Researcher: The target is a DUF2147 domain-containing protein from Fibrisoma, possibly just one domain of it. Its site consists of strands and adjoining loops, and the binder is a 69-residue minibinder.

The target sequence is: MMKIGMLRVLFLCGWSLWGWATGDGNQIVGQWYSEDRNQKYEVFQSGATYSARLIWMAEPNHPDGSPKLDENNPDPAKRRQPLVGMTVFWGLTYRNGSWVNGKTYSPRQGRTADCSVRLRSNNELELTGSVGFVKRSRIWKRA

The starting binder is: MKKKKKKKKKLSEEEGDEQYEAFKELLPDARKGDKKAYDDFIKSFKKAKETYKNDDPEFFEKLLKLIKQ

Co-folded model of the target and the binder:
Amino acid sequence: MMKIGMLRVLFLCGWSLWGWATGDGNQIVGQWYSEDRNQKYEVFQSGATYSARLIWMAEPNHPDGSPKLDENNPDPAKRRQPLVGMTVFWGLTYRNGSWVNGKTYSPRQGRTADCSVRLRSNNELELTGSVGFVKRSRIWKRA
Amino acid sequence: MKKKKKKKKKLSEEEGDEQYEAFKELLPDARKGDKKAYDDFIKSFKKAKETYKNDDPEFFEKLLKLIKQ
Repeated sequence: MMKIGMLRVLFLCGWSLWGWATGDGNQIVGQWYSEDRNQKYEVFQSGATYSARLIWMAEPNHPDGSPKLDENNPDPAKRRQPLVGMTVFWGLTYRNGSWVNGKTYSPRQGRTADCSVRLRSNNELELTGSVGFVKRSRIWKRA
Repeated sequence: MKKKKKKKKKLSEEEGDEQYEAFKELLPDARKGDKKAYDDFIKSFKKAKETYKNDDPEFFEKLLKLIKQ
């Protein structure tokens, strides 16, 4: 005697929806556009930390038709990799309403900086990169 | 006064180079009239001036040269 079908119904309705809707650190998980909407990112949890990758660009190629590559990367082995698919930030830990202690990488500069994230609202993510006293922020909009 | 430090805030060569390049990267966007980049630059430069003008004047002069271009 096993009415496992009722457990299947609870599985469909309960855990998957609940796990993504209200988790403190998981509020940034999902897809986000750059403020100008020319790039799209996916934020995801990887173990105990949060990461983002570039999943789409409106202009993935240079004017001559060649693809945009990570050509300024300090590691020569990575310089032929397309920008689409790259990790944008990683290692963020959720703490006290913010995501902190991560790193972000700029392919334009070939440089890594310290990274933090906060939500300005449910639909606005503020990404801040820093080097010393230089802070640079960008706004991402929930897709 | 328990948090005050008497020693000057002087950058290592690596820290100085990294921070200089970060200012150099931000400056063109601020000059184009990007309001967010301009605000970031003003706040960042103000903090650097408050910290380095007297404690690392060689580095601060390097930043001034960058800005005056």

Modeller: All structures and binding outcomes here are computed predictions, not assay measurements. The binder faces the site with two helices. The target offers hydrophobic V131, F133 and V134 alongside basic R108, R111 and R136. Every residue we name above 100 is the target's; the rest are the binder's.

Researcher: Binder K6 lies in a loop with no steady target contact. Is K6F predicted to improve binding, or is it a liability?

Modeller: Neither; it's predicted to be neutral. The phenylalanine finds no lasting partner either, so the parent sequence stays.

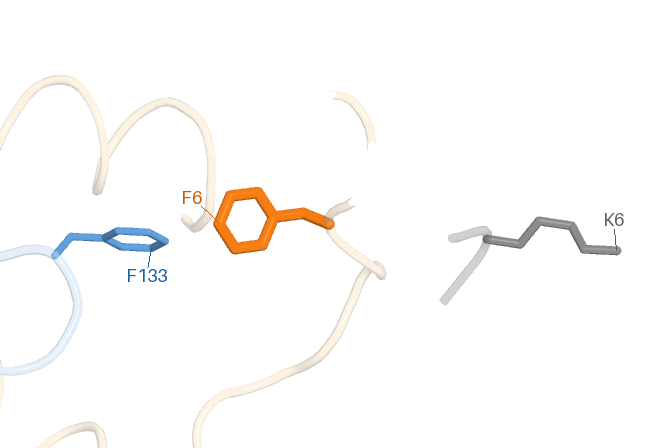
K6F and target F133, with the old binder overlaid on the new pose; close-ups show old side chains gray, new ones orange and target residues blue. Here and below, any dashes link polar atoms that lie close in one sampled model; only those that persist from model to model count as bonds in the text.

Researcher: D29, in helix 1, forms salt bridges with R108 and R136. Would D29S strengthen the modelled grip?

Modeller: No, it greatly weakens the predicted grip, and the binder has no reliable placement. Serine is short and uncharged, so these arginines probably lose a partner they need.

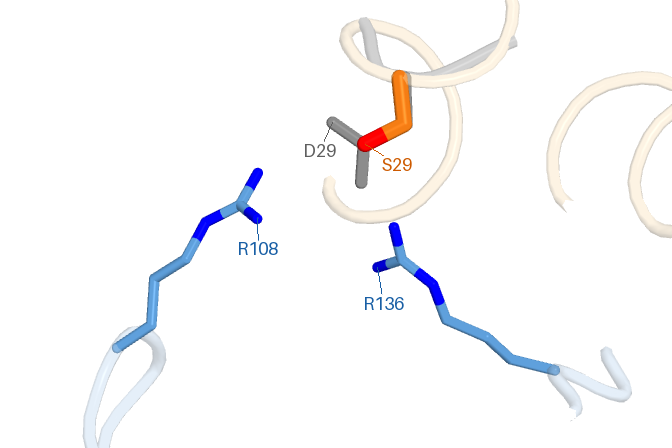
D29S overlaid on the parent pose, with target R108 and R136.

Researcher: A48, in helix 2, only grazes F133. Is A48Y a stronger or weaker predicted binder than the parent sequence?

Modeller: Much weaker. The tyrosine does rest against F133, so the contacts don't explain the loss. Its ring may be too bulky here.

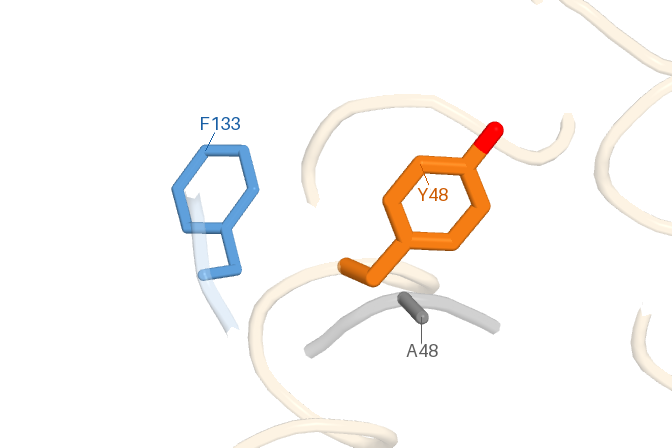
A48Y beside target F133.

Researcher: In helix 2, D40 lies against K135 and R136 and hydrogen-bonds to the S137 backbone, while K47 leans on F133. Judge D40Q/K47L: does predicted binding drop?

Modeller: Yes, steeply, and the docking becomes uncertain. Removing an acid beside basic residues could hurt, as could branching next to F133, but this variant can't separate the two.

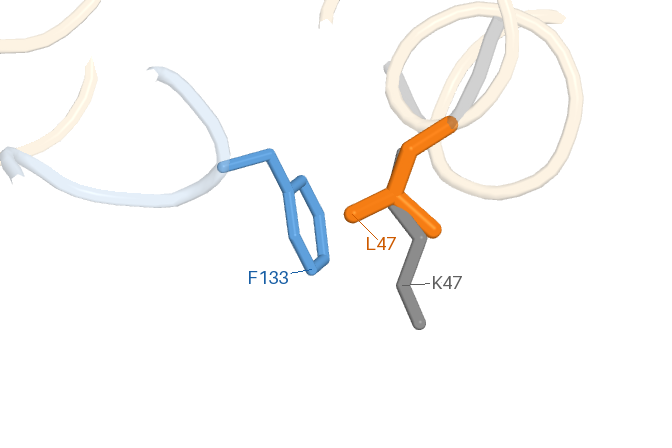
K47L overlaid on the parent pose, with target F133.

Researcher: E18 in helix 1 brushes V131, and T51 in helix 2 rests on F133. Is the prediction for E18W/T51V better, worse or a tie?

Modeller: Far worse, with no dependable pose. Both changes add hydrophobicity near the target's hydrophobic patch, which apparently isn't enough. Either could be responsible.

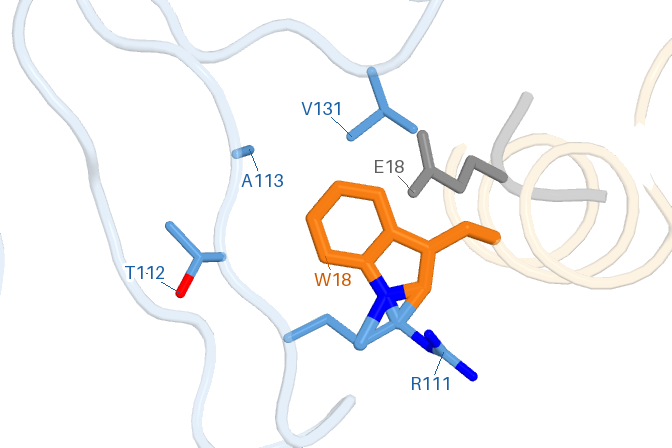
E18W with target R111, T112, A113 and V131.

Researcher: In helix 1, A22 sits against V131 and V134, while E25 touches Q109 and pairs with R111. Does A22R/E25D reduce predicted binding?

Modeller: Yes, sharply, and no clear binding mode emerges. Arginine may not fit against the valines, or aspartate may be too short for its partners.

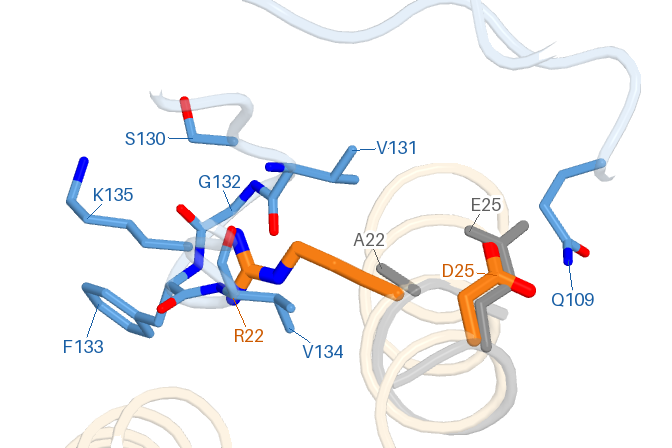
A22R/E25D overlaid on the parent pose, with target Q109 and S130 through K135.

Researcher: Take E25D alone, again replacing the glutamate that meets Q109 and R111. Is it a predicted improvement or a liability?

Modeller: Neither; it's about neutral. D25 still touches Q109 and keeps the R111 salt bridge. That points to A22R as the likely problem in the pair. The starting design remains the parent sequence.

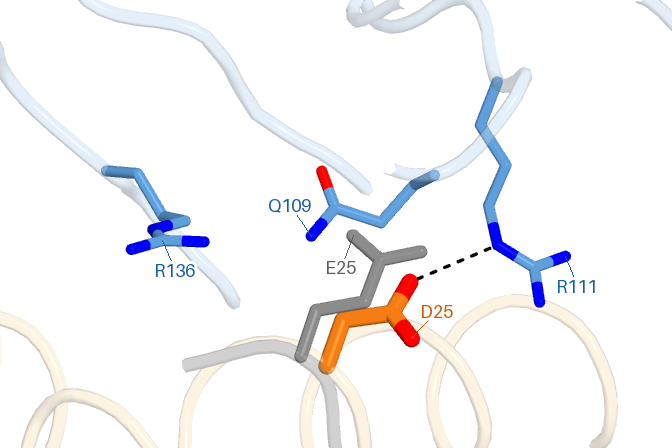
E25D with target Q109, R111 and R136.

Researcher: Q19 in helix 1 touches G132 and hydrogen-bonds to the F133 backbone; loop residue K53 has no steady contact. Would Q19Y/K53A strengthen the modelled grip?

Modeller: Yes, it strengthens predicted binding and becomes the parent sequence. Y19 lies against V131 and F133, while A53 stays clear of the target. F23 now reaches F133, and E25 trades its R111 salt bridge for hydrogen bonds to S106 and the R108 backbone. T51 leaves F133, and S44 loses its bond to that backbone. An aromatic ring covering hydrophobic surface is a plausible cause, though K53A may contribute.

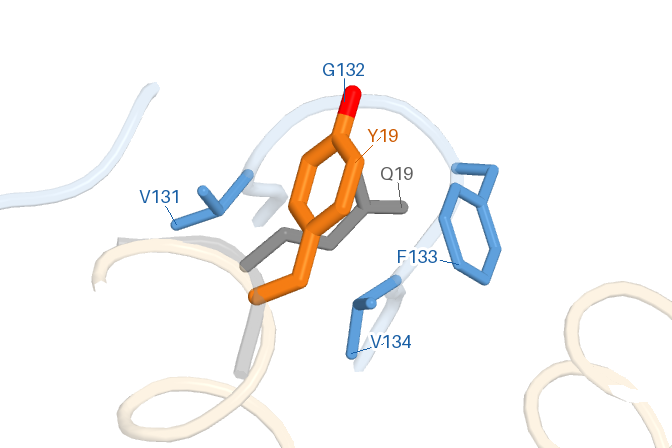
Q19Y with target V131, G132, F133 and V134.

Researcher: L26, in helix 1, lies against R136. Is L26I a stronger or weaker predicted binder than the new parent sequence?

Modeller: Stronger, so it is carried forward too. I26 still rests on R136, and S44 regains its hydrogen bond to the F133 backbone. Both side chains suit the hydrocarbon part of arginine, but isoleucine branches nearer the backbone and may seat the helices better.

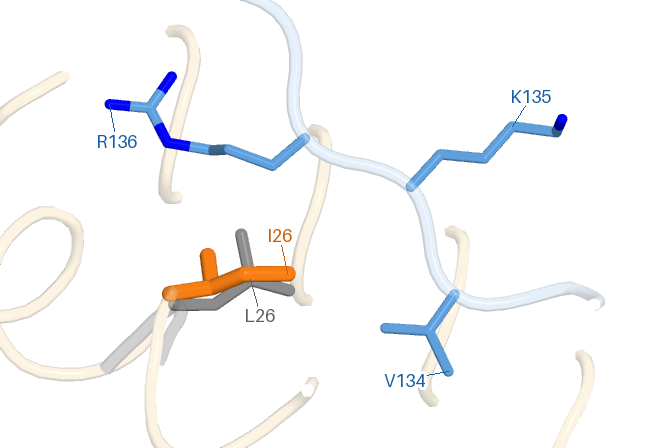
L26I with target V134, K135 and R136.

Researcher: Y19 covers V131 and F133, and A48 now rests on F133 as well. Judge Y19I/A48K: does predicted binding drop?

Modeller: Yes, heavily, and the binder's position is unresolved. Isoleucine lacks the broad ring, and lysine may crowd position 48, as tyrosine might have. Neither change can be singled out.

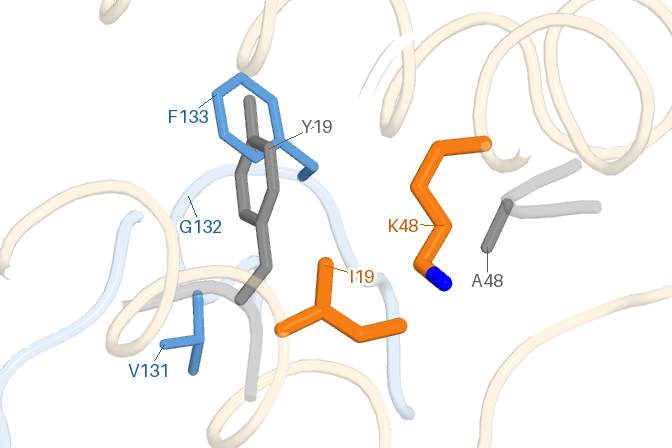
Y19I/A48K with target V131, G132 and F133.

Researcher: In helix 2, K36 pairs with E126 and touches S137 and I139, but lies near the like charge of R120. A37 contacts R136. Is K36A/A37L predicted to be better, worse or a tie?

Modeller: Much worse, without a trustworthy pose. Any relief from R120 may be outweighed by losing the salt bridge, or leucine may crowd R136.

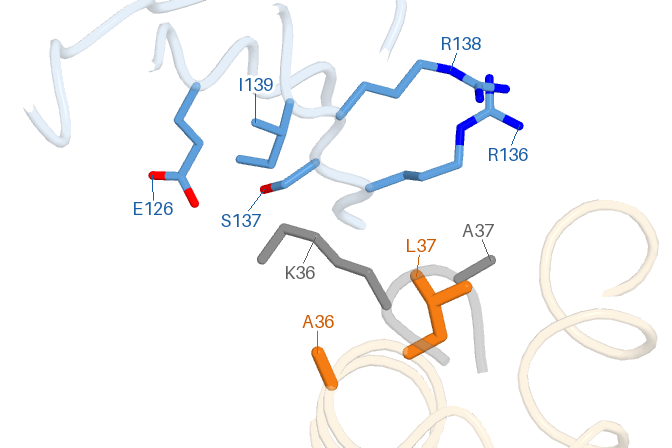
K36A/A37L with target E126, R136, S137, R138 and I139.

Researcher: Y19 lies on V131 and F133, while E25 touches Q109 and bonds to S106 and the R108 backbone. Does Y19Q/E25D reduce predicted binding?

Modeller: Yes, by a lot. Q19 returns to G132 and the F133 backbone, while D25 keeps Q109 but exchanges those hydrogen bonds for a salt bridge with R111. F23 leaves F133 and E21 loses contacts with Q109 and R111, although T51 regains F133 and D40 gains K135. The interface resembles the starting one, perhaps through losing the ring, but E25D could share the blame.

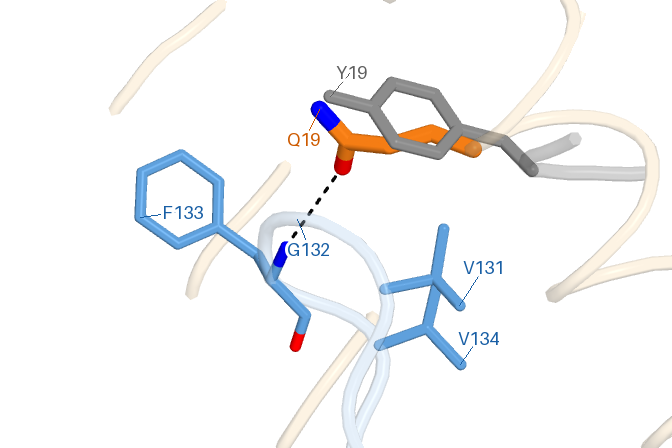
Y19Q with target V131, G132, F133 and V134.

Researcher: D40 now rests on R136, forms a salt bridge with it and bonds to the S137 backbone. Is D40E expected to improve binding, or is it a liability?

Modeller: It's a major predicted liability. E40 keeps the S137 bond but loses R136. D29 also loses its salt bridges to R108 and R138, and E25 its bond to S106. The charge is unchanged, so the extra length probably upsets this polar network.

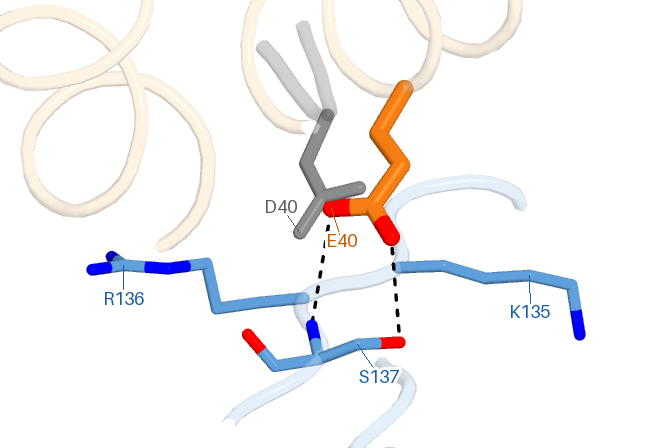
D40E with target K135, R136 and S137.

Researcher: Loop residue K9 has no steady contact, and E25 still meets S106, R108 and Q109. Would K9R/E25D strengthen the modelled grip?

Modeller: No, it weakens it greatly. R9 finds no partner. D25 keeps Q109 and the R108 backbone and adds a salt bridge to R108, but loses S106. A37 leaves R136 and S44 loses its F133 bond, while Y19 gains G132. Aspartate was tolerated before E25 reached S106, so length may matter now, though K9R isn't ruled out.

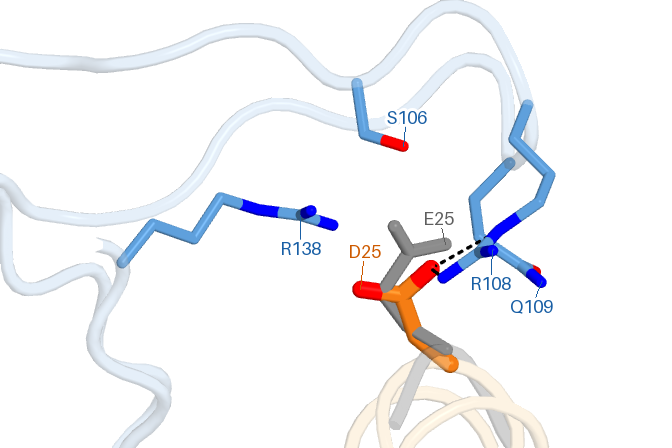
E25D with target S106, R108, Q109 and R138.

Researcher: K47 leans on F133. Is K47Q a stronger or weaker predicted binder than the parent sequence?

Modeller: Far weaker, and its placement is doubtful. Lysine's long hydrocarbon stem may cover the ring in a way that glutamine, and perhaps the earlier leucine, cannot. Its charge could matter too.

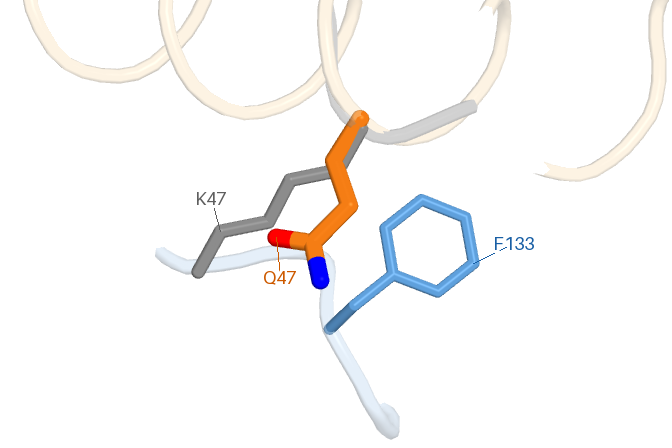
K47Q overlaid on the parent pose, with target F133.

Researcher: In helix 1, A22 nestles against V131 and V134, and K24 just skims Q109. Judge A22S/K24P: does predicted binding drop?

Modeller: Yes, severely, with no settled pose. Proline tends to break helices, and serine puts a hydroxyl against hydrophobic valines. Either could account for it.

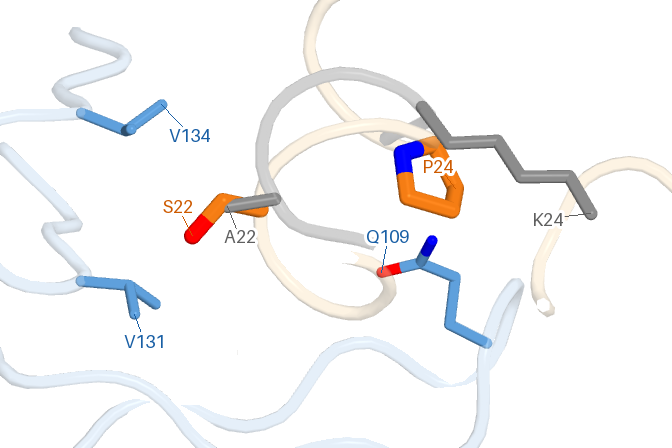
A22S/K24P overlaid on the parent pose, with target Q109, V131 and V134.

Researcher: E21, in helix 1, touches R111 and hydrogen-bonds to Q109, partly through backbone. Is the prediction for E21G better, worse or a tie?

Modeller: A tie, so the parent sequence stays. G21 keeps the backbone-mediated bond, while E25 shifts to rest on R108 and hydrogen-bond to Q109. That compensation may make the side chain at 21 dispensable.

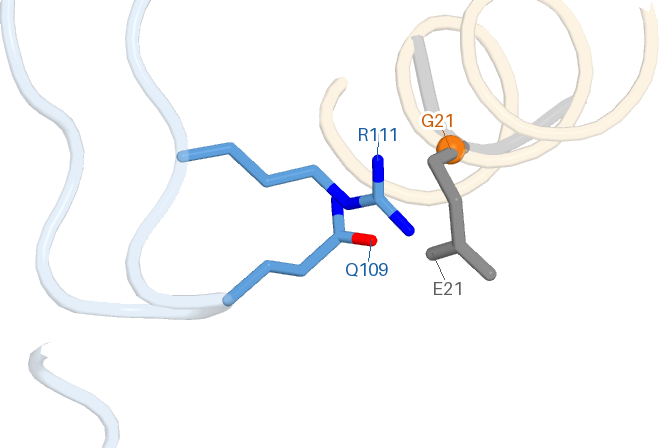
E21G with target Q109 and R111.

Researcher: D39, in helix 2, makes no lasting target contact. Does D39I reduce predicted binding?

Modeller: No, it holds, and the parent sequence is unchanged. I39 also stays off the target, which probably explains the tolerance. S44 loses its F133 backbone bond at no clear cost, so that bond alone may not explain the L26I gain.

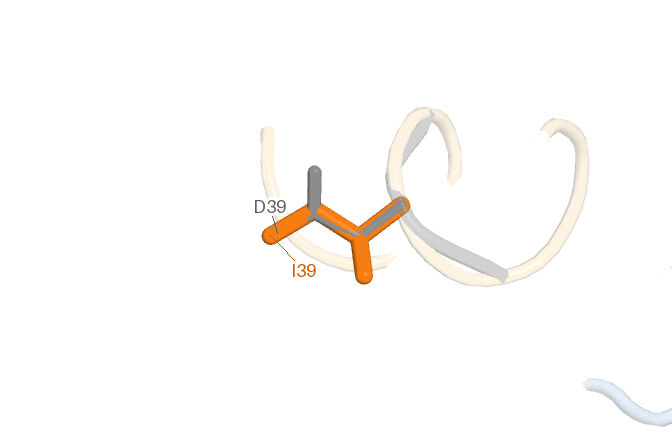
D39I, with no target residue close enough to draw.

Researcher: F23 in helix 1 contacts F133 and V134, and Y52 in helix 2 contacts F133. Is F23V/Y52I a predicted improvement or a liability?

Modeller: A large liability, leaving no convincing pose. Smaller branched side chains probably cannot enclose F133 as the rings do, though the cost can't be divided between them.

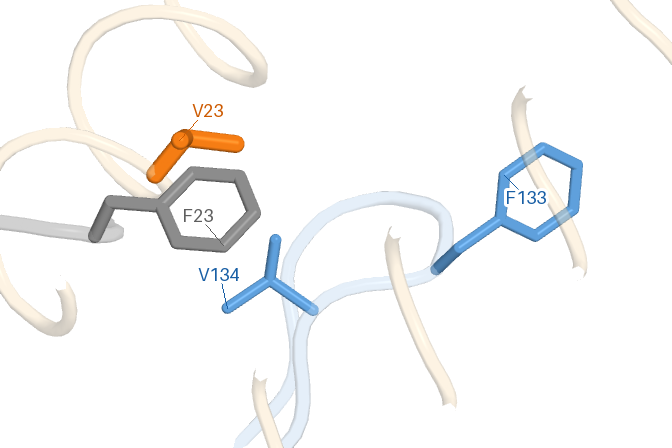
F23V with target F133 and V134.

Researcher: Which design is best overall?

Modeller: The one carrying Q19Y/L26I/K53A. It is predicted to bind far better than the start, with a confidently modelled interface.

Its sequence is: MKKKKKKKKKLSEEEGDEYYEAFKEILPDARKGDKKAYDDFIKSFKKAKETYANDDPEFFEKLLKLIKQ

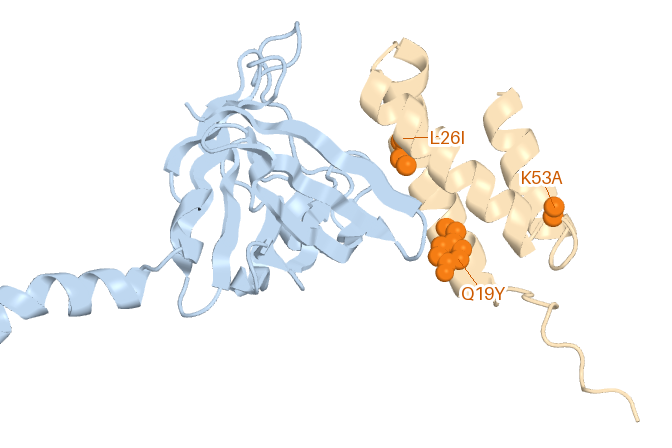
The final complex, with the target pale blue, the binder pale orange and side chains that differ from the start as orange spheres.

Researcher: What does this target want from a binder?

Modeller: The predictions favor a close-fitting cover over target V131, F133 and V134: aromatics at binder positions 19, 23 and 52, small alanines at 22 and 48, and a long lysine at 47. Several of these preferences rest on paired changes, so they are less certain.

Around target R136, they favor isoleucine at 26 and aspartates at 29 and 40, with D29 also reaching R108 and R138. The best design adds D34 and A37 against R136, E25 bonded to S106, K36 paired with E126, and S44 bonded to the target backbone.

Positions 6, 21 and 39 each tolerate the single change tried. The predictions argue against bulk at 22 or 48, removing the charge at 29, lengthening the acid at 40 and replacing the lysine at 47. Shortening E25 also looks risky once it reaches S106.